Target: RNA polymerase sigma-70 region 4 domain-containing protein from Mycoplasmatota bacterium.

Target sequence: MSVSKFTYKTFQSYSEIKDEISYLELREYVLKNLNTRGNTEEELQSIHERLPELRKVLVTIESKIEEFSKENDKQYQVLFLKIIKKKSYYQIASEVDYSVRHIQRICTEFKRATKAVA

Starting nanobody (VHH), numbered sequentially along the chain: DVQLVESGGGLVQAGGSLGLSCAASGTSISGANMGWYRQAPGKQREMVATSHKRGFSEYADSAKGRFTISRDNAKNTVYLQMNSLKPEDTAVYYCNYNSGGIIRPGPDYWGQGTQVTVSS

The predicted pose of the binder on its target:
């Protein structure tokens, strides 16, 4: 996935991408440090090619959150808690001094901004 | 080369307090997410507190209201003030530096750890 193809669906998959990275890192460790047979080299090569692509997607998501938030640290915190930490609107409202409605608006505007870039 | 050196661990009675420090060298903490993690015998390492580069903090549920993470960018040091300590807080406490921001899976650098033991 290249940076030029960043979409709203990519943001919805942040946690899935992070989980896949963790799985691939563990799998790489197992293949390098345990006695395995067969297609070990092909799988290691596939992991080596896949990990940078997944990491680039996560970098892109972080960059878009920063670009949208600029100097507004509370807006950044809302998006971080929602997109990165997968908290509910109510959990975010308890941590940031904003109403749930305001938090929902921030998230909607962010989604629209990233969709427009796609 | 980045180094993190934890200090301030020790033996303390339940209900007591300890302050931990983590001095960083080889890089500036001002652009990094910093954290404290802990690992008790037979358990997985778990997050205790994080200090985000944008000036907000996060805490594990077990730490909320008792622990406070802070940083001093001029001294390149991060702190963990632990109050109302309980025997279940007994663990090795590790400092974490993550220069890749929120996008790097897992931490970039770890300290060697400092032992905290809380007696009943």
């Amino acid at each position: 996935m290249s940076v030029s193809k960043f979409t709203y669906k990519t943001f919805q998959s942040y946690s899935e991408i992070k989980d896949e990275i963790s799985y691939l890192e563990l799998r790489e460790y197992v293949l390098k440090n345990l006695n395995t047979r067969g297609n070990t080299e092909e799988e290691l090569q596939s992991i080596h090619e896949r990990l940078p692509e997944l990491r680039k997607v996560l970098v892109t998501i972080e960059s878009k959150i920063e670009e949208f938030s600029k100097e507004n640290d509370k807006q950044y915190q809302v998006l971080f808690l929602k997109i990165i930490k997968k908290k509910s609107y109510y959990q975010i409202a308890s941590e940031v001094d904003y109403s749930v409605r305001h938090i929902q608006r921030i998230c909607t505007e962010f989604k629209r901004a990233t969709k427009a870039v796609a | 080369d980045v180094q993190l050196v934890e200090s301030g661990g020790g033996l303390v009675q339940a209900g007591g307090s300890l302050g931990l420090s983590c001095a960083a060298s080889g890089t500036s903490i001002s652009g990094a997410n910093m954290g404290w993690y802990r690992q008790a015998p037979g358990k997985q390492r778990e997050m205790v507190a994080t200090s985000h580069k944008r000036g907000f903090s996060e805490y594990a549920d077990s730490a909320k209201g008792r622990f406070t993470i802070s940083r001093d960018n001029a001294k390149n040091t991060v702190y963990l003030q632990m109050n109302s300590l309980k025997p279940e807080d007994t663990a090795v406490y590790y400092c974490n530096y993550n220069s890749g921001g929120i996008i790097r899976p897992g931490p970039d650098y770890w300290g060697q750890g400092t032992q905290v033991t809380v007696s009943s």

All structures and outcomes here come from computation, and none has been measured by experiment.

## Candidate 1: I103Y + D108Q

From what the model says, I103Y + D108Q likely enhances binding over the starting design. In CDR3, I103 packs against target L58, V59 and E62. The longer tyrosine keeps L58, reaches target K18 and I21, and hydrogen-bonds to E62 through its backbone. Binder position 108 has no stable contact before or after, so the ring's reach is the likelier cause, though neither edit is tested alone. This candidate becomes the reference.

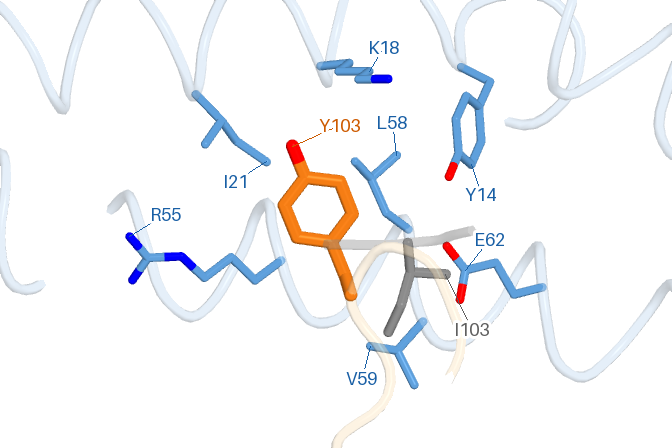
I103Y, with the old side chain in gray, the new one in orange, and target residues including K18, I21, L58 and E62 in blue. Throughout, dashed lines are the polar contacts of just the one model drawn; the discussion ignores those that don't recur across predictions.

## Candidate 2: E58L + S99A

E58L + S99A behaves as an improved binder in the prediction. In CDR2, E58 lies against target F80 and K85 and forms a salt bridge with the lysine. Leucine keeps only F80, an aromatic ring that may prefer a nonpolar neighbor. Position 99 in CDR3 has no lasting contact either way. Binder H52 and Y103 also lose hydrogen bonds, so the contacts do not readily explain the gain. Both edits carry forward.

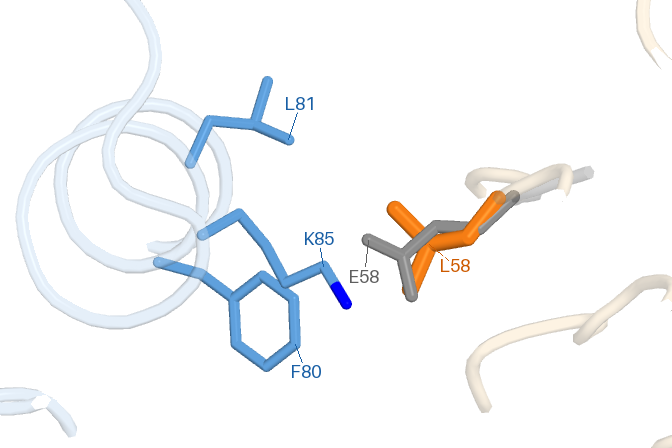
E58L beside target F80, L81 and K85.

## Candidate 3: R54V + I102L + R104Y

Computed against the reference, R54V + I102L + R104Y is strongly negative for binding. The model cannot place it reliably on the target. In the reference, R54 in CDR2 forms salt bridges with target E66 and D73, hydrogen-bonds to the K70 backbone and packs against D73 and Y76. Valine has neither the charge nor the length for this. In CDR3, I102 rests on target Y14 and R104 only grazes the surface, making R54V the main suspect. The reference stays.

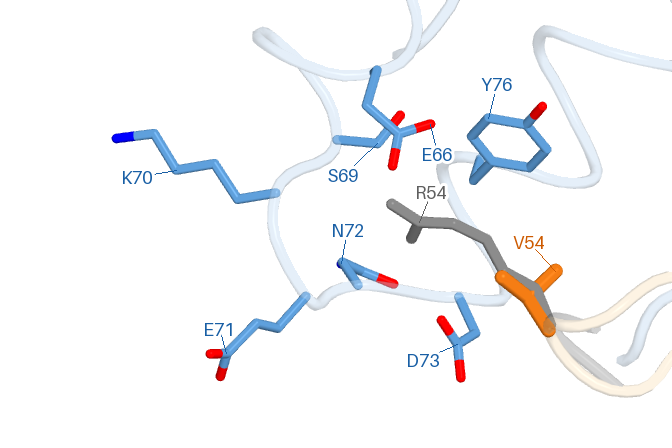
R54V laid onto the reference pose, near target E66, K70, D73 and Y76.

## Candidate 4: F56A

The model suggests that F56A greatly diminishes binding. F56 in CDR2 lies across target Y76, Q77 and F80, a helical surface with two aromatic rings. With only a methyl group there, no dependable pose emerges, which suggests that this packing anchors the complex. F56 is kept.

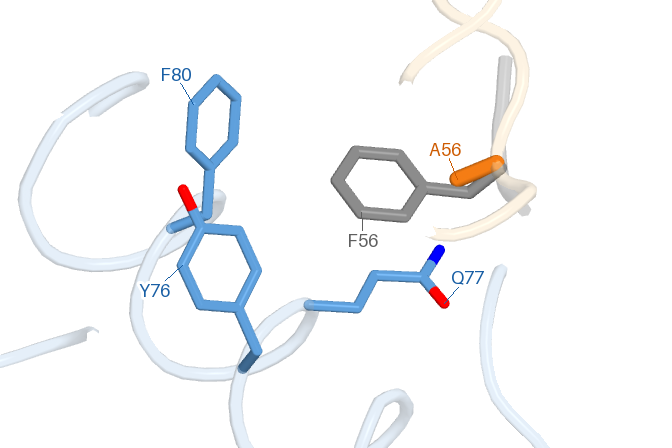
F56A laid onto the reference pose, facing target Y76, Q77 and F80.

## Candidate 5: R54G + F56I + G101Y

R54G + F56I + G101Y is modelled as a severely compromised binder. Its placement is uncertain. The edits remove the arginine that pairs with target E66 and D73, replace the ring facing Y76 and F80, and add bulk at CDR3 G101, which only brushes target E62. Any of them could contribute, and none is kept.

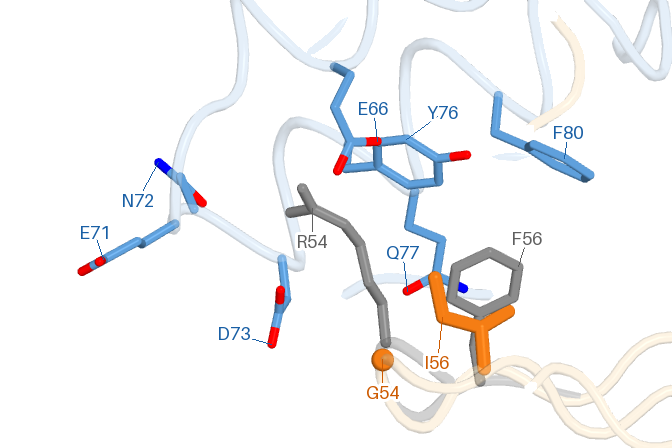
R54G and F56I laid onto the reference pose, near target E66, D73, Y76 and F80.

## Candidate 6: F56I

For F56I alone, the computed outcome is sharply negative relative to the reference. Again there is no trustworthy pose. Isoleucine is hydrophobic, but its branched side chain probably cannot cover target Y76, Q77 and F80 as a flat ring does. The reference is unchanged.

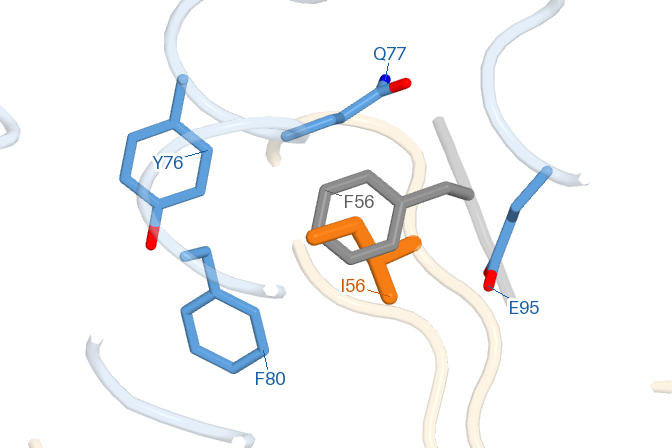
F56I with target Y76, Q77, F80 and E95.

## Candidate 7: F56L

According to the model, F56L likely weakens binding a great deal. Leucine branches at the same carbon as phenylalanine, yet it too gives no reliable complex. The target's Y76, Q77 and F80 surface appears to need more than a nonpolar side chain, perhaps the size and flat face of a ring. F56 stays.

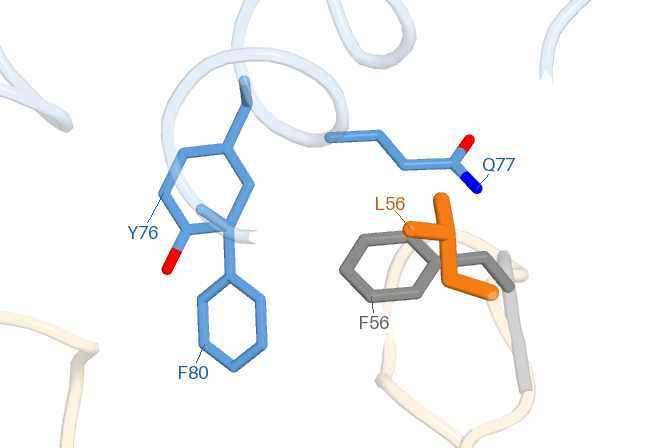
F56L laid onto the reference pose, facing target Y76, Q77 and F80.

## Candidate 8: L58R + G101L

L58R + G101L is predicted to be a much poorer binder. The model settles on no convincing pose. Binder L58 packs against target F80, and arginine would bring a positive charge near target K85. Leucine at 101 could instead crowd target E62 or restrict the CDR3 backbone. The two effects cannot be separated, and both edits are dropped.

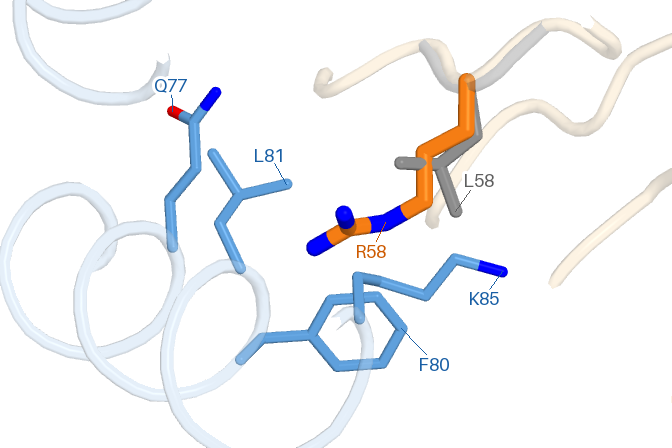
L58R laid onto the reference pose, near target F80, L81 and K85.

## Candidate 9: H52Y + L58F

Compared with the reference, H52Y + L58F computes as negative for binding. Both CDR2 positions change partners. H52 packs against target Y76, whereas Y52 meets F80. Binder L58 contacts F80, whereas F58 lies against L81, K85 and K87. In CDR3, Y103 and R104 gain backbone hydrogen bonds to target E62, but Y103 loses I21. Two larger rings together may shift the fit unfavorably. Neither is kept.

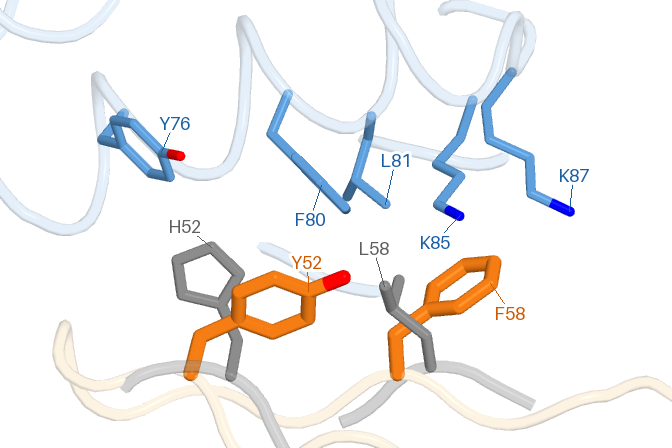
H52Y and L58F with target Y76, F80, L81, K85 and K87.

## Candidate 10: L58Y + I102L + R104S

The model indicates that L58Y + I102L + R104S likely strengthens binding. Binder Y58 keeps target F80 and adds packing against K85. R104 only skims the helix around target E62, while S104 hydrogen-bonds to that glutamate through both backbone and side chain. L102 gives up the isoleucine's contact with target Y14 and makes a backbone bond to E62.

Binder Y103 now also bonds to E62 and packs against Y14, and H52 regains its hydrogen bond to target Y76. A small hydroxyl residue may let CDR3 settle around the carboxylate, although no single edit can be credited. This is the new reference.

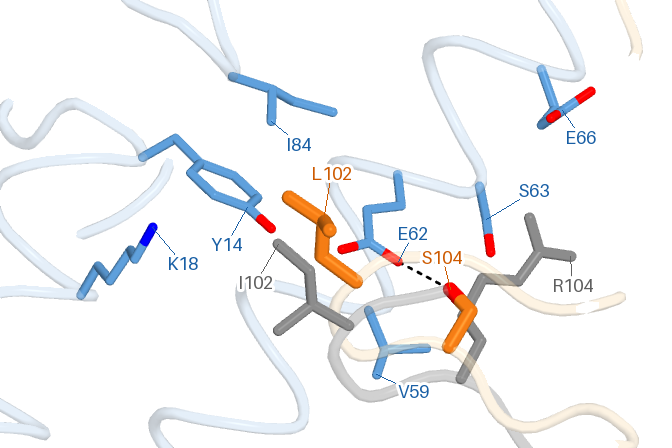
R104S and I102L with target residues including Y14, V59, E62 and E66.

## Candidate 11: L102I

L102I behaves in the model as a binder roughly equivalent to the reference. Isoleucine loses the backbone hydrogen bond to target E62 and only lightly contacts Y14, E62, F80 and I84. Either isomer seems acceptable, so the previous gain probably comes from binder position 58, 104 or both. L102 stays.

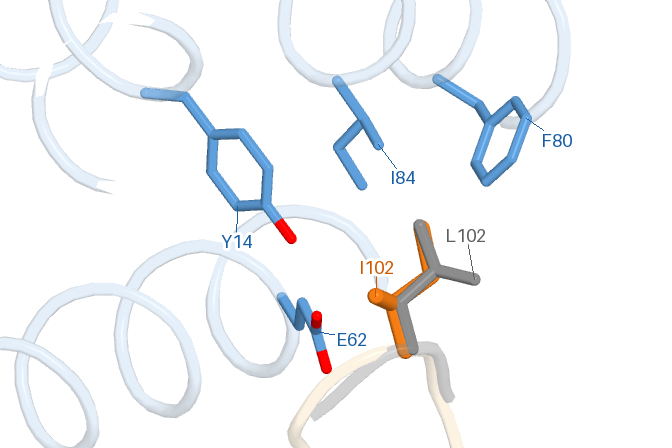
L102I among target Y14, E62, F80 and I84.

## Candidate 12: F56L

Computed against the current reference, F56L is strongly negative for binding. This time there is a pose to inspect: leucine keeps target Q77 and F80 and picks up L81, but loses Y76. Binder H52 and R54 gain contacts, while L102 and Y103 lose their backbone bonds to target E62 and Y103 leaves Y14. The ring at 56 may therefore help position CDR3 as well. The edit is dropped.

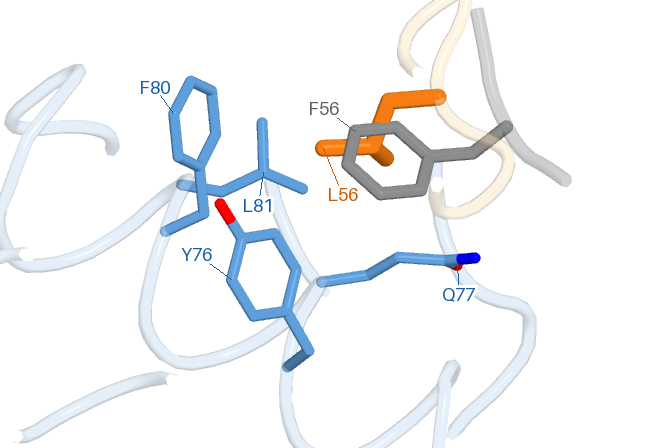
F56L with target Y76, Q77, F80 and L81.

## Candidate 13: R54M + F56S

By the model's estimate, R54M + F56S likely cuts binding sharply. No credible pose remains. Methionine is long but cannot form salt bridges with target E66 and D73, and serine is too small to cover Y76, Q77 and F80. Replacing F56 could be enough by itself, so this says little about methionine. The reference stands.

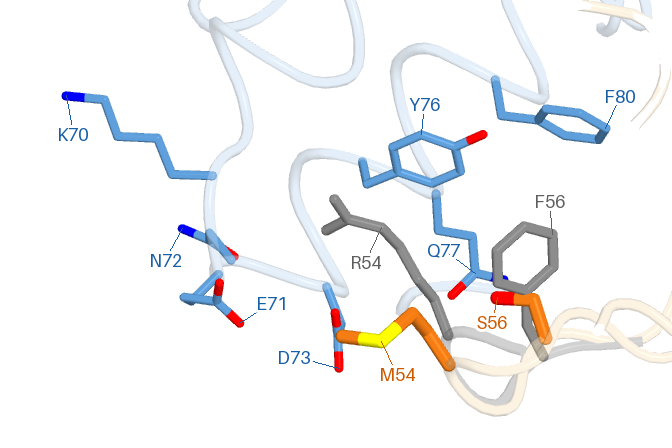
R54M and F56S laid onto the reference pose, near target K70, D73, Y76 and F80.

## Candidate 14: S104T

S104T comes out of the prediction as an improved binder. Threonine keeps both the backbone and side-chain hydrogen bonds to target E62. The contacts are unchanged and do not explain the gain, though the extra methyl group may steady the loop or orient the hydroxyl. This candidate becomes the reference.

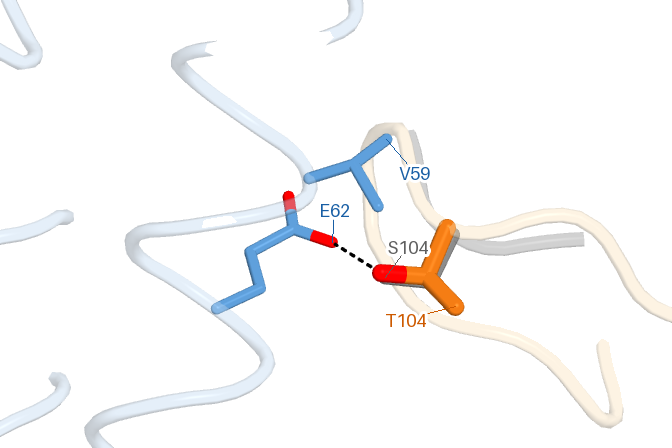
S104T beside target V59 and E62.

## Candidate 15: R54G

Set against the reference, R54G gives a heavily negative computed outcome for binding. Glycine removes the salt bridges to target E66 and D73, the bond to the K70 backbone and the packing against Y76, and the pose becomes unreliable. This single edit supports R54 as a second anchor, though added loop flexibility may also contribute. R54 is kept.

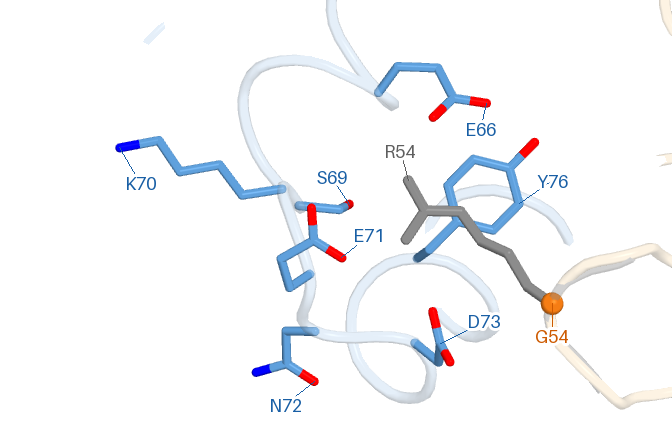
R54G laid onto the reference pose, near target E66, K70, D73 and Y76.

## Candidate 16: G101Q + L102F + Y103L

From what the model says, G101Q + L102F + Y103L likely diminishes binding by a wide margin. Q101 packs against target E62, and F102 adds F80. L103 contacts target Y14, E62 and I84 but loses the tyrosine's reach to K18, I21 and L58. The backbone bonds from 102 and 103 to E62 survive, while binder T104 loses its side-chain bond. These losses plausibly outweigh the new packing, though no edit is isolated. The reference stays.

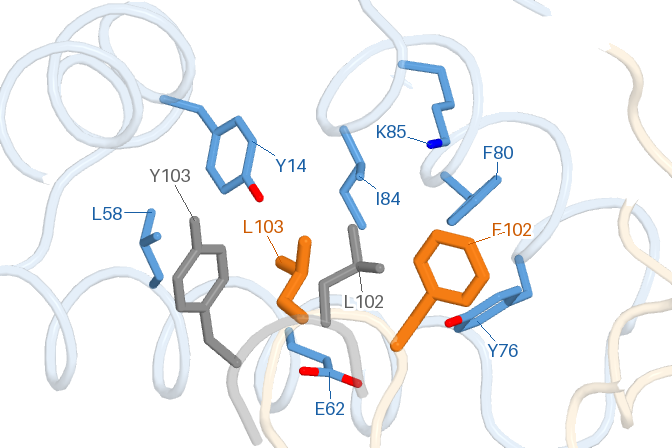
Y103L and L102F with target residues including Y14, L58, E62, F80 and I84.

## Final design

Candidate 14 is the best overall, with a confidently modelled interface and much better predicted binding than the start. It carries E58Y + S99A + I102L + I103Y + R104T + D108Q.

Final sequence: DVQLVESGGGLVQAGGSLGLSCAASGTSISGANMGWYRQAPGKQREMVATSHKRGFSYYADSAKGRFTISRDNAKNTVYLQMNSLKPEDTAVYYCNYNAGGLYTPGPQYWGQGTQVTVSS

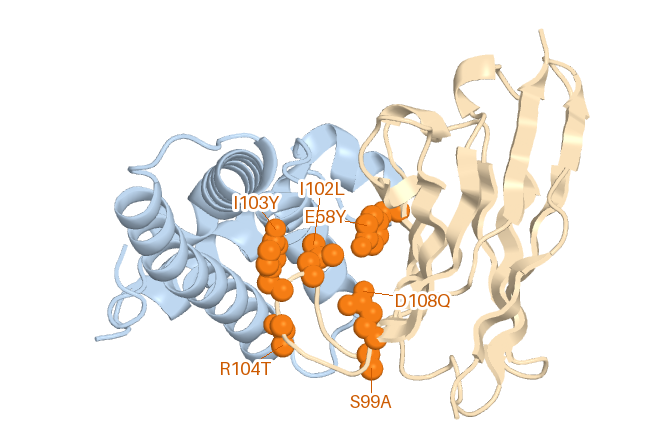
The final complex, with the target in pale blue, the binder in pale orange and side chains that differ from the start as orange spheres.

## What the predictions favor

In CDR2, the predictions favor arginine at 54 for target E66, D73 and the K70 backbone, and phenylalanine at 56 for Y76, Q77 and F80. Beside these anchors, H52 hydrogen-bonds to target Y76 and Y58 packs against F80 and K85. The starting salt bridge to K85 appears dispensable.

In CDR3, they favor tyrosine at 103 to span target Y14, K18, I21 and L58. Target E62 accepts backbone hydrogen bonds from positions 102 to 104 and suits a small hydroxyl side chain at 104, with threonine ahead of serine. Leucine and isoleucine serve about equally at 102.

The predictions argue most clearly against removing the arginine at 54 or putting a small or aliphatic residue at 56. Larger residues at 101, arginine at 58, leucine at 103 and the H52Y + L58F pair also warrant caution, although each of these edits is seen only in combination.